A tryptophan on a helix, flanked by aliphatic side chains on one side and charged ones on the other, is the landmark of this binding site. The target is a polymerase beta nucleotidyltransferase domain-containing protein from Bacteroidota, and the binder is a 124-residue nanobody. All structures and outcomes here are computed, and none has been measured.

Target sequence: MQPDLNKLLDLEKLIPLLENHQVNKAYLFGSILNENFDSNTSDFDFLVEIDEADPLVKGELLISLWDKLESLTNRKVDLLTPESLTNPILKKSIDANKMKIYDRSGAEVFD

Starting design: EVQLVESGGGLVKPGGSLRLSCAASGFDPGPVVHAWFRQAPGKEREFVSAIANDPEWEYADSVKGRFTISRDNAKNSLYLQMNSLRAEDTAVYYCAAKKWEQEPPGSQNNGLYWGQGTLVTVSS

Computed backbone of the complex, before any changes:
């Protein structure tokens, strides 16, 4: 039974949060996408692309985003970036089982 | 195992100074961003300062000119020198890090770490 994402994620707060952290694309993966998800105890797993080349600023944004996502979801959050996926087995598993939840280019199409 | 432990918090009068330390352990060699964040009563945690490979650093506008971030690589320690303290600087100060070489199998932190916090109170 897939959980109702609108109940688990406050999209009215999530989207501005991602925009304020220079996120280009964001995905969910892991147990939230399948029947193993426990809405009371399971972690949220995010994969985010941040449009920032300076490692100092990117690190700052990732630390801040992680904090804000845990506050928003009120549970433990794992926050990955594409460049952190150096384990090819893990990368293949995530790429096969992720769901896109935000795309900045899609927002620009509506403008 | 990566750990961040803050120290140096306390009570200080307005205009005073305090130096916070963050002992880091368990970090492999490689690129890392260290940062200080703070959380005042009733507010969200906010960015204070960050430092990366020398000589890059950044400060929040509210602390520029008063706070100085530094790192001692030999001791694996991060510091925040806070001068000209004001009542609005009262907060729990947290050390944080983003480690860019994240290869440990089973790691759930993706190179992201927080300390437990140290309380700074600026009051007459």
């Amino acid at each position: 039974m897939q959980p109702d994402l609108n109940k688990l994620l406050d999209l009215e707060k999530l989207i501005p949060l991602l925009e304020n952290h220079q996120v280009n694309k964001a995905y969910l993966f892991g147990s939230i996408l399948n029947e193993n998800f426990d809405s009371n105890t399971s972690d949220f797993d995010f994969l985010v692309e941040i449009d920032e080349a300076d490692p100092l600023v990117k690190g700052e944004l990732l630390i801040s985003l992680w904090d804000k996502l845990e506050s928003l979801t009120n549970r433990k959050v794992d926050l990955l970036t594409p460049e952190s996926l150096t384990n090819p087995i893990l990368k293949k598993s995530i790429d096969a089982n992720k769901m896109k939840i935000y795309d900045r280019s899609g927002a620009e199409v509506f403008d | 195992e990566v750990q961040l432990v803050e120290s140096g918090g306390g009570l200080v009068k307005p205009g005073g100074s305090l130096r916070l330390s963050c002992a880091a352990s368990g970090f492999d060699p490689g690129p890392v961003v260290h940062a200080w964040f703070r959380q005042a009563p009733g507010k969200e945690r906010e960015f204070v300062s960050a430092i990366a490979n020398d000589p890059e650093w950044e400060y929040a506008d509210s602390v520029k000119g008063r706070f100085t971030i530094s790192r001692d690589n030999a001791k694996n320690s991060l510091y925040l020198q806070m001068n000209s303290l004001r009542a609005e600087d009262t907060a729990v100060y947290y050390c944080a890090a983003k480690k860019w070489e994240q290869e440990p199998p089973g790691s759930q932190n993706n190179g992201l770490y927080w300390g437990q916090g140290t309380l700074v109170t600026v009051s007459s």

Numbering runs sequentially along each chain, without an antibody scheme. In the starting model, binder Leu112 and Trp114 rest against that tryptophan, target Trp66, and its neighbor Ile63. Binder Glu44 and Arg45 form salt bridges with target Lys68 and Asp67, respectively. Each round modifies the best design so far, called the working design.

## Round 1: N110Y

If built, would the N110Y variant be expected to bind better than the working design?

Result: Probably not; it is predicted to fall far short. In the binder's CDR3, Asn110 hydrogen-bonds to the backbone of target Leu79 and touches Leu80. With tyrosine, no reliable binding mode emerges, perhaps because a rigid ring fits poorly against this strand. Asn110 stays.

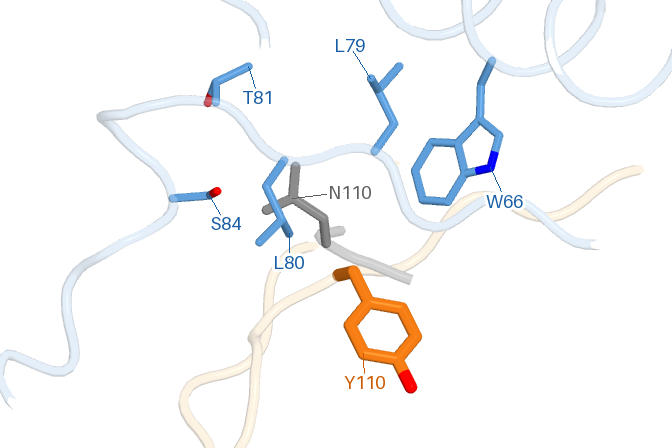
N110Y, with the old side chain gray, the new one orange, and target residues including Trp66, Leu79 and Leu80 blue. These views use one predicted model apiece and draw its polar contacts as dashes; the text counts only contacts that most of the models share.

## Round 2: A97R+Y113L

Would you expect A97R+Y113L to help the binder engage the target?

Result: No, it is expected to hinder engagement severely. Binder Ala97 and Tyr113 only graze target Ile63 and Trp66, respectively, so their contacts do not explain why the variant cannot be placed with confidence. Both substitutions are dropped.

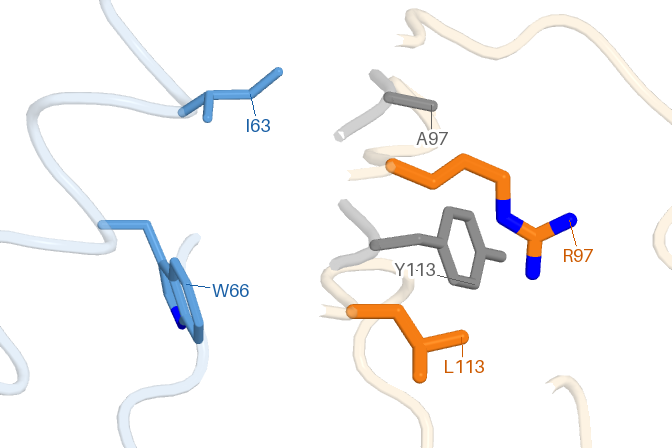
A97R+Y113L beside target Ile63 and Trp66.

## Round 3: V33L+Q102L+E103D

True or false: V33L+Q102L+E103D is predicted to bind less well than the working design.

Result: True, by a wide margin. Binder Val33 sits against target Leu56 and Gly59, binder Gln102 meets target Ser84, and binder Glu103 has no steady partner. The variant's position is unresolved. Leucine might crowd position 33, but no substitution is isolated, and none is kept.

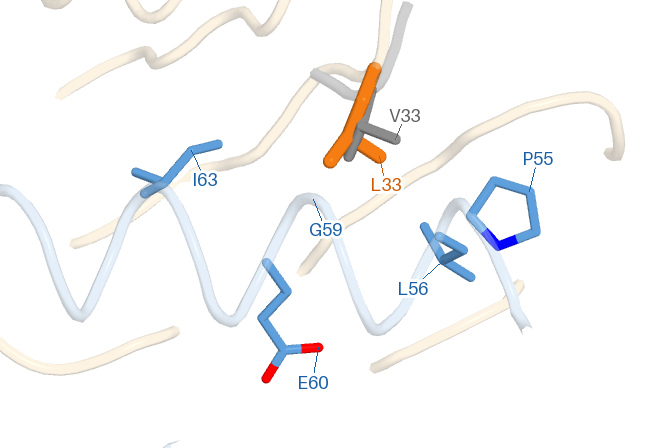
V33L laid onto the earlier pose, near target Leu56, Gly59 and Ile63.

## Round 4: W57I+Q108M

Which is modelled to bind more tightly, W57I+Q108M or the working design?

Result: Neither; they look equivalent. Binder position 57 skims target Leu56 either way. Binder Met108 leaves target Lys76 for Phe29, Asp78 and Leu80, while binder Gln102 trades contact with target Ser84 for a hydrogen bond to Thr86. The exchanges appear to cancel, and the working design stands.

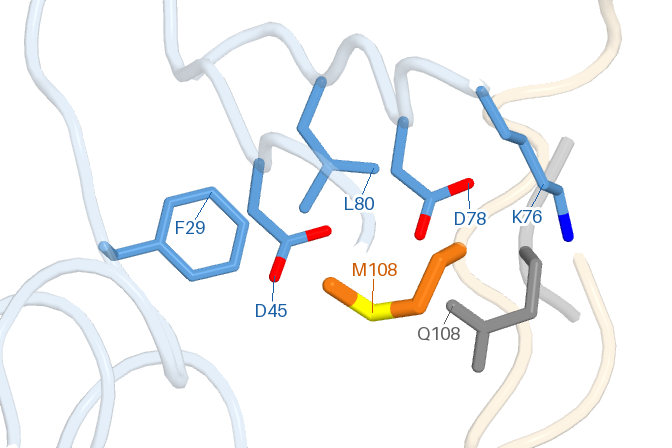
Q108M among target Phe29, Lys76, Asp78 and Leu80.

## Round 5: I51Y+N110W

Suppose I51Y+N110W is swapped in. Is that a predicted upgrade for binding?

Result: No, a large downgrade, with no dependable docking. Binder Ile51 hardly reaches target Leu56, whereas replacing binder Asn110 removes the amide that bonds to the target backbone. The echo of round 1 suggests trouble with rings at 110, though I51Y may contribute. Neither is retained.

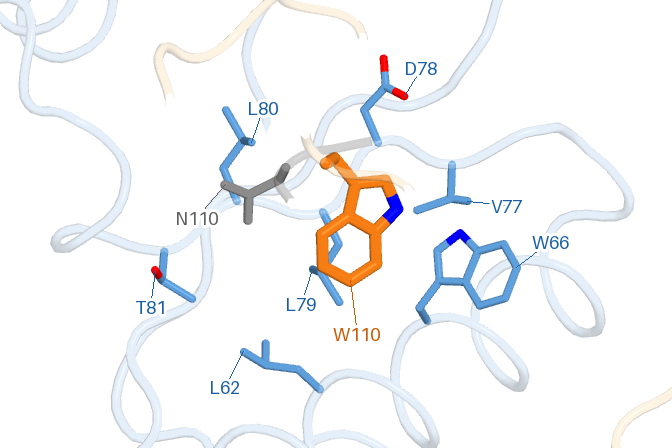
N110W near target Trp66, Asp78, Leu79 and Leu80.

## Round 6: L112V

Assuming L112V were made, would it be expected to outbind the working design?

Result: Probably not; it is predicted to be weaker. Binder Leu112 nestles among target Leu62, Ile63, Trp66 and Leu79. Valine is also hydrophobic but shorter, and plausibly cannot fill this patch, although its placement is uncertain. Leucine remains.

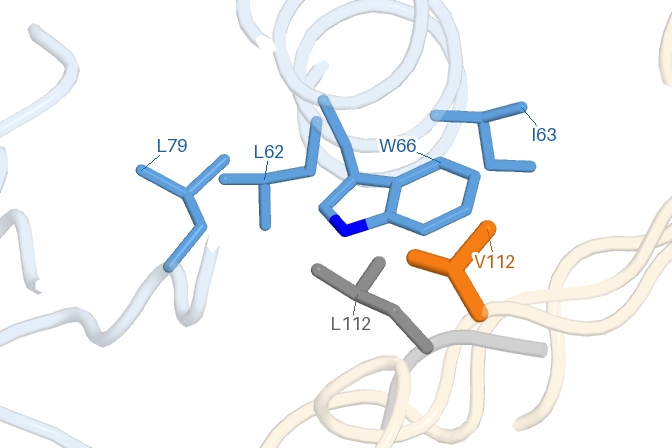
L112V with target Leu62, Ile63, Trp66 and Leu79.

## Round 7: E58M+Q108L

Would you expect E58M+Q108L to aid engagement?

Result: No, predicted engagement suffers badly. Binder Glu58 lies near the like-charged target Glu60, and binder Gln108 leans on target Lys76. Removing a repulsion sounds helpful, yet the variant finds no convincing pose and is discarded. The contacts offer no clear reason.

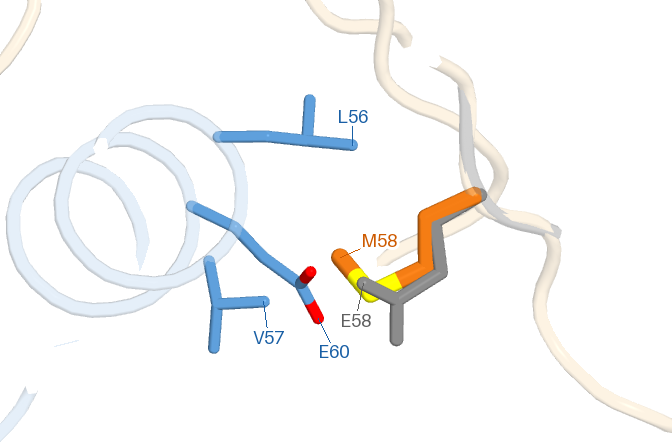
E58M overlaid on the earlier pose, with target Leu56, Val57 and Glu60.

## Round 8: E56F+Q108W+Y113I

True or false: with E56F+Q108W+Y113I, modelled binding falls below that of the working design.

Result: True, far below. The binder gives up Glu56, near target Asp54, along with Gln108 by target Lys76 and Tyr113 by target Trp66. The new rings may be hard to accommodate, but without a trustworthy complex the cause stays open. All three are rejected.

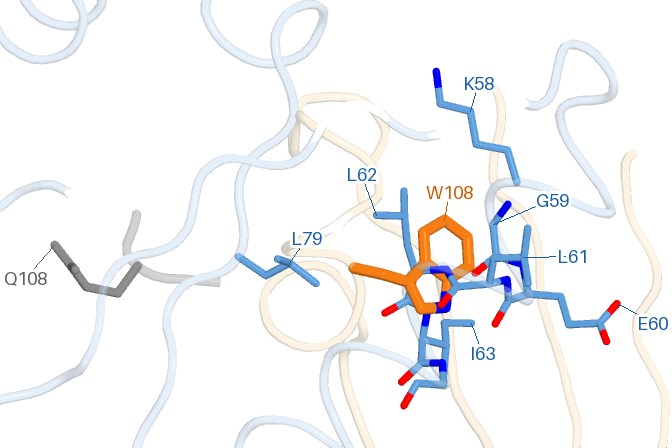
Q108W superimposed on the earlier pose, with target Gly59, Leu62, Ile63 and Leu79.

## Round 9: E58D

Compare E58D with the working design: which is predicted to bind more tightly?

Result: The E58D variant. In CDR2, binder Asp58 remains near the negative charge of target Glu60, but now packs against that residue, as does binder Ala50. Since the charge is unchanged, the shorter side chain probably helps by allowing a closer fit. E58D is carried forward.

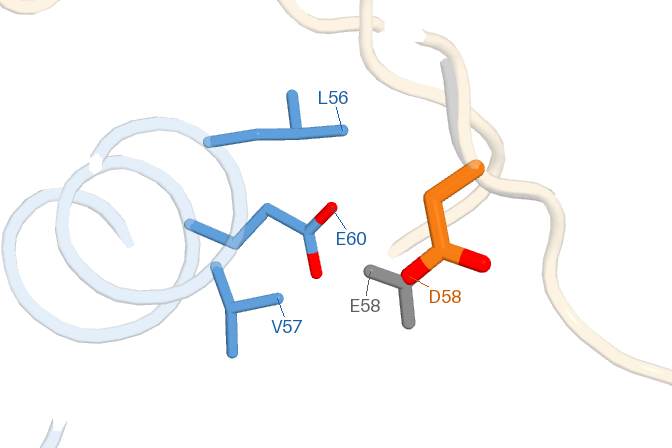
E58D beside target Leu56, Val57 and Glu60.

## Round 10: A52D+K98L+N109L

Would swapping in A52D+K98L+N109L upgrade predicted binding?

Result: Yes, an upgrade. Binder Leu98 keeps the lysine's contacts with target Gly59, Leu62 and Ile63 and adds Trp66. Binder position 109 moves from target Trp66 to Leu80 and Leu90, while binder Asp52 stays on target Leu56. The pose shifts, and binder Trp100 exchanges target Lys58 for Ser84.

Matching leucines to hydrophobic surface, and sparing a lysine the cost of shedding water, may explain the gain, though no single substitution can be credited. All three join the working design.

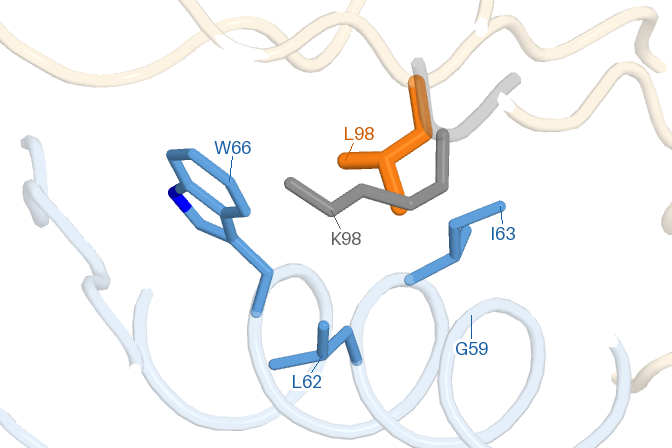
K98L with target Gly59, Leu62, Ile63 and Trp66.

## Round 11: D52F

If built, would D52F be expected to beat the working design at binding?

Result: Probably not; the prediction is much poorer, with no settled pose. Alanine and aspartate at binder position 52 both fit against target Leu56. Phenylalanine would suit a leucine chemically, so lack of room is the likelier problem. Asp52 stays.

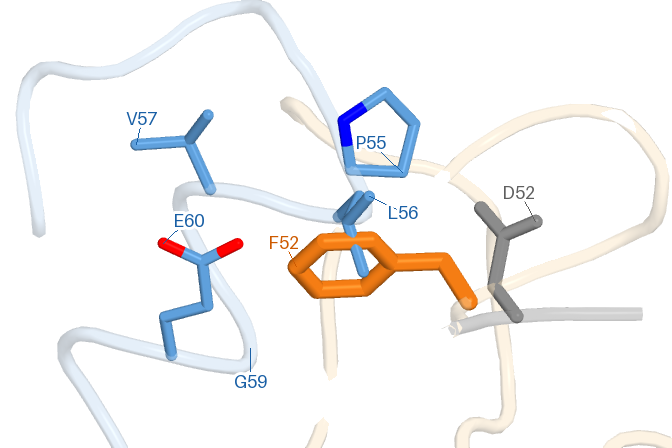
D52F laid over the earlier pose, near target Pro55, Leu56 and Gly59.

## Round 12: E103K+P105W

Do you expect E103K+P105W to help the binder engage?

Result: No, modelled engagement seems unaffected. Binder Lys103 finds no lasting partner, and binder Trp105 touches target Thr86 where proline touched Leu90. Binder Leu109 moves from target Leu80 to Trp66, and binder Trp100 loses target Leu62 and Ser84. The contacts rearrange without evident benefit, so neither substitution is adopted.

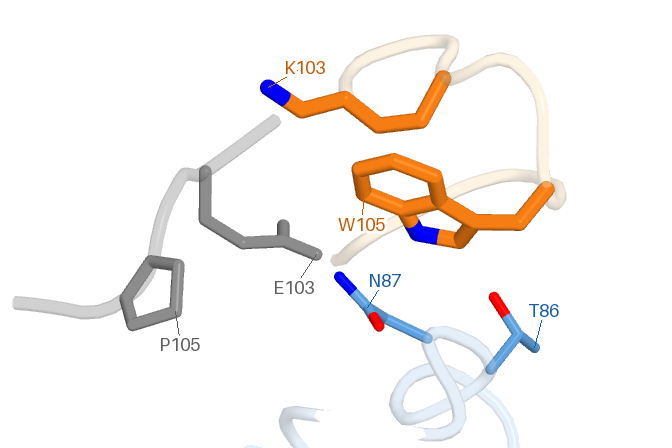
E103K+P105W by target Thr86 and Asn87, with the old binder laid onto the new pose.

## Round 13: D58T+L109M+L112Y

True or false: D58T+L109M+L112Y weakens predicted binding relative to the working design.

Result: True, greatly. Three packed binder residues change together: Asp58 against target Leu56 and Glu60, Leu109 against target Leu80 and Leu90, and Leu112 against target Ile63 and Trp66. No clear arrangement replaces them. Round 6 makes position 112 a suspect, without proving it responsible. The set is dropped.

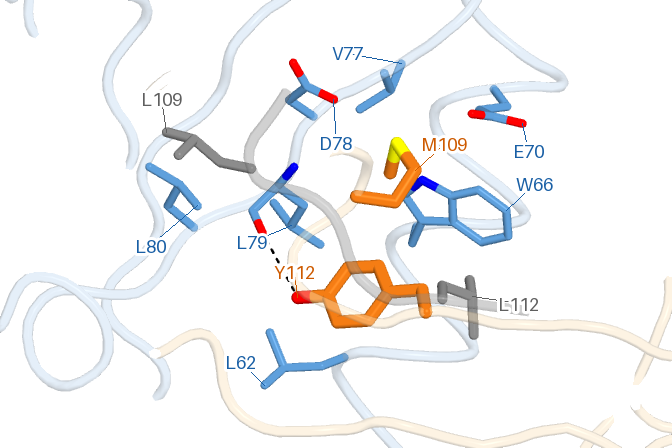
L109M+L112Y amid target Leu62, Trp66, Leu79 and Leu80.

## Round 14: D52N+Q108S

Between D52N+Q108S and the working design, which has the tighter computed binding?

Result: Neither; they come out about level. Binder Asn52 still meets target Leu56, suggesting that a charge is unnecessary there. Binder Ser108 gives up target Lys76 and just brushes Asp78, while binder Asn110 regains its hydrogen bond to the backbone of target Leu79. The working design is unchanged.

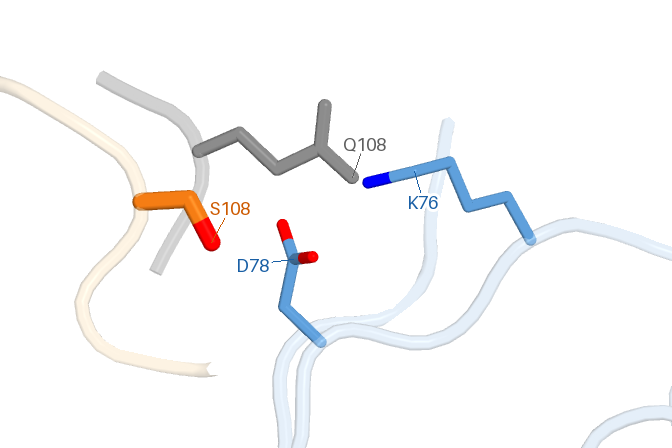
Q108S near target Lys76 and Asp78.

## Round 15: D52W+W100N+E103L

Suppose the binder takes D52W+W100N+E103L. Is that an upgrade in expected binding?

Result: No, a steep downgrade that leaves the pose in doubt. Tryptophan at binder position 52 probably crowds target Leu56, as inferred for phenylalanine. Replacing binder Trp100, which lies on target Leu62 and Ser84, or the more peripheral binder Glu103 could also matter. None is kept.

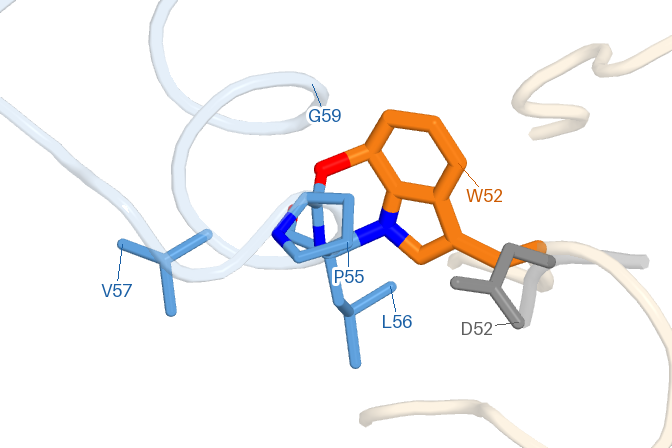
D52W beside target Pro55, Leu56, Val57 and Gly59.

## Round 16: W100L+N110R

Assuming W100L+N110R were built, would it be predicted to outbind the working design?

Result: Most likely, yes. Binder Asn110 has only glancing contacts at this stage. Arg110 forms a salt bridge with target Glu70, hydrogen-bonds to the backbone of target Val77, and lies against target Lys76 despite their like charges. Binder Leu100 loses target Leu62 and scarcely reaches Ser84, and binder Leu109 leaves target Leu80.

The long, flexible arginine plausibly outweighs the lost packing by reaching polar partners, but it is not tested alone. Both substitutions are carried forward.

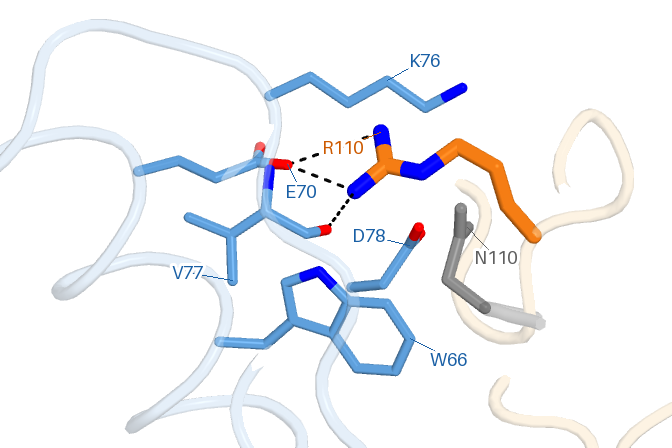
N110R among target Trp66, Glu70, Lys76 and Val77.

## Round 17: A50Y+Q102N

Would you expect A50Y+Q102N to improve engagement?

Result: No, it is predicted to hinder it sharply, and no credible complex appears. Binder Ala50 abuts target Glu60, where tyrosine may not fit. Binder Gln102 contacts target Leu80 and Ser84, pairing backbones with the latter, and the shorter asparagine may lose that packing. Either could be responsible, and both are discarded.

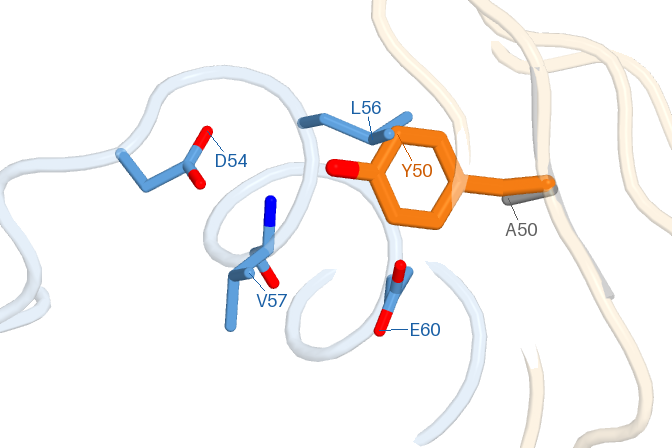
A50Y placed on the earlier pose, near target Leu56, Val57 and Glu60.

## Round 18: E56R

True or false: with E56R, the binder is no longer predicted to bind as well as the working design.

Result: False; it does about as well. Binder Glu56 merely grazes target Leu56, whereas Arg56 forms a salt bridge with target Asp54 and touches Pro55. Competition from water may leave that bridge worth little. Glu56 is retained.

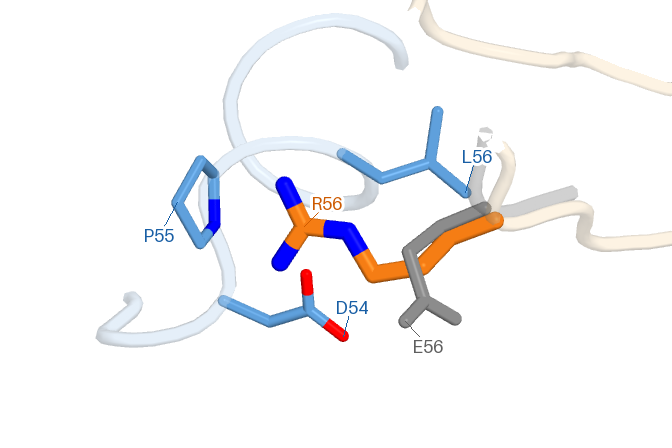
E56R with target Asp54, Pro55 and Leu56.

## Round 19: P105G+G111R

Compare P105G+G111R with the working design: which is expected to bind more tightly?

Result: Neither; they appear evenly matched. Binder position 105 trades packing on target Leu90 for a backbone hydrogen bond to Asn87, and binder Arg111 approaches the like-charged target Lys76. As the pose shifts, binder Arg110 gains a hydrogen bond to target Thr81, but binder Leu98 loses target Leu62. Gains seem to offset losses, and neither substitution is adopted.

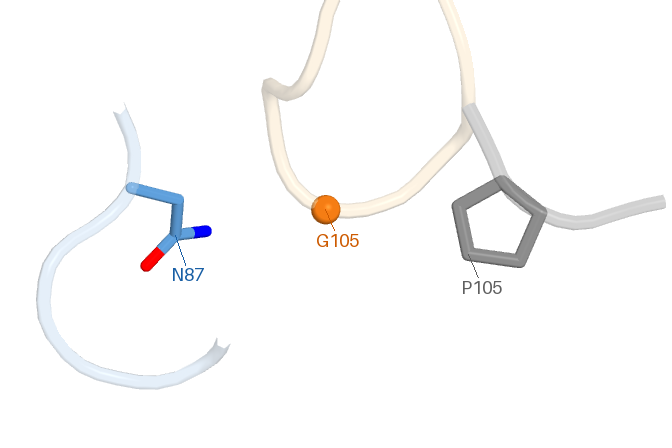
P105G beside target Asn87, with the old binder overlaid on the new pose.

## What the target wants

The best design overall comes from round 16 and carries A52D+E58D+K98L+W100L+N109L+N110R. It is predicted to bind far better than the start, with a confidently modelled interface.

Final design: EVQLVESGGGLVKPGGSLRLSCAASGFDPGPVVHAWFRQAPGKEREFVSAIDNDPEWDYADSVKGRFTISRDNAKNSLYLQMNSLRAEDTAVYYCAALKLEQEPPGSQLRGLYWGQGTLVTVSS

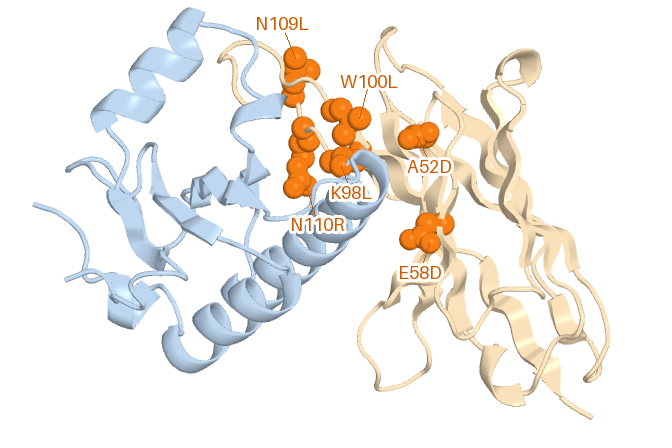
The final complex, with the target pale blue, the binder pale orange, and side chains that differ from the start as orange spheres.

The predictions favor a hydrophobic center over target Leu62, Ile63 and Trp66, supplied by binder Leu98 and Leu112 with framework Phe37 and Trp114. Beside it they favor complementary charges, with binder Glu44, Arg45 and Arg110 facing target Lys68, Asp67 and Glu70, respectively. Binder Gln102 and Pro105 extend the interface to target Ser84 and Leu90. Those framework residues are never varied, and Leu98 and Arg110 each arrive with other substitutions, so their individual value is inferred.

Against target Leu56 and Glu60, the models prefer compact binder side chains: valine at 33, alanine at 50, aspartate or asparagine at 52, and aspartate at 58. They disfavor aromatic rings at binder positions 52 and 110, possibly also at 50, and shortening Leu112 to valine. An extra salt bridge from binder position 56 brings no clear predicted gain.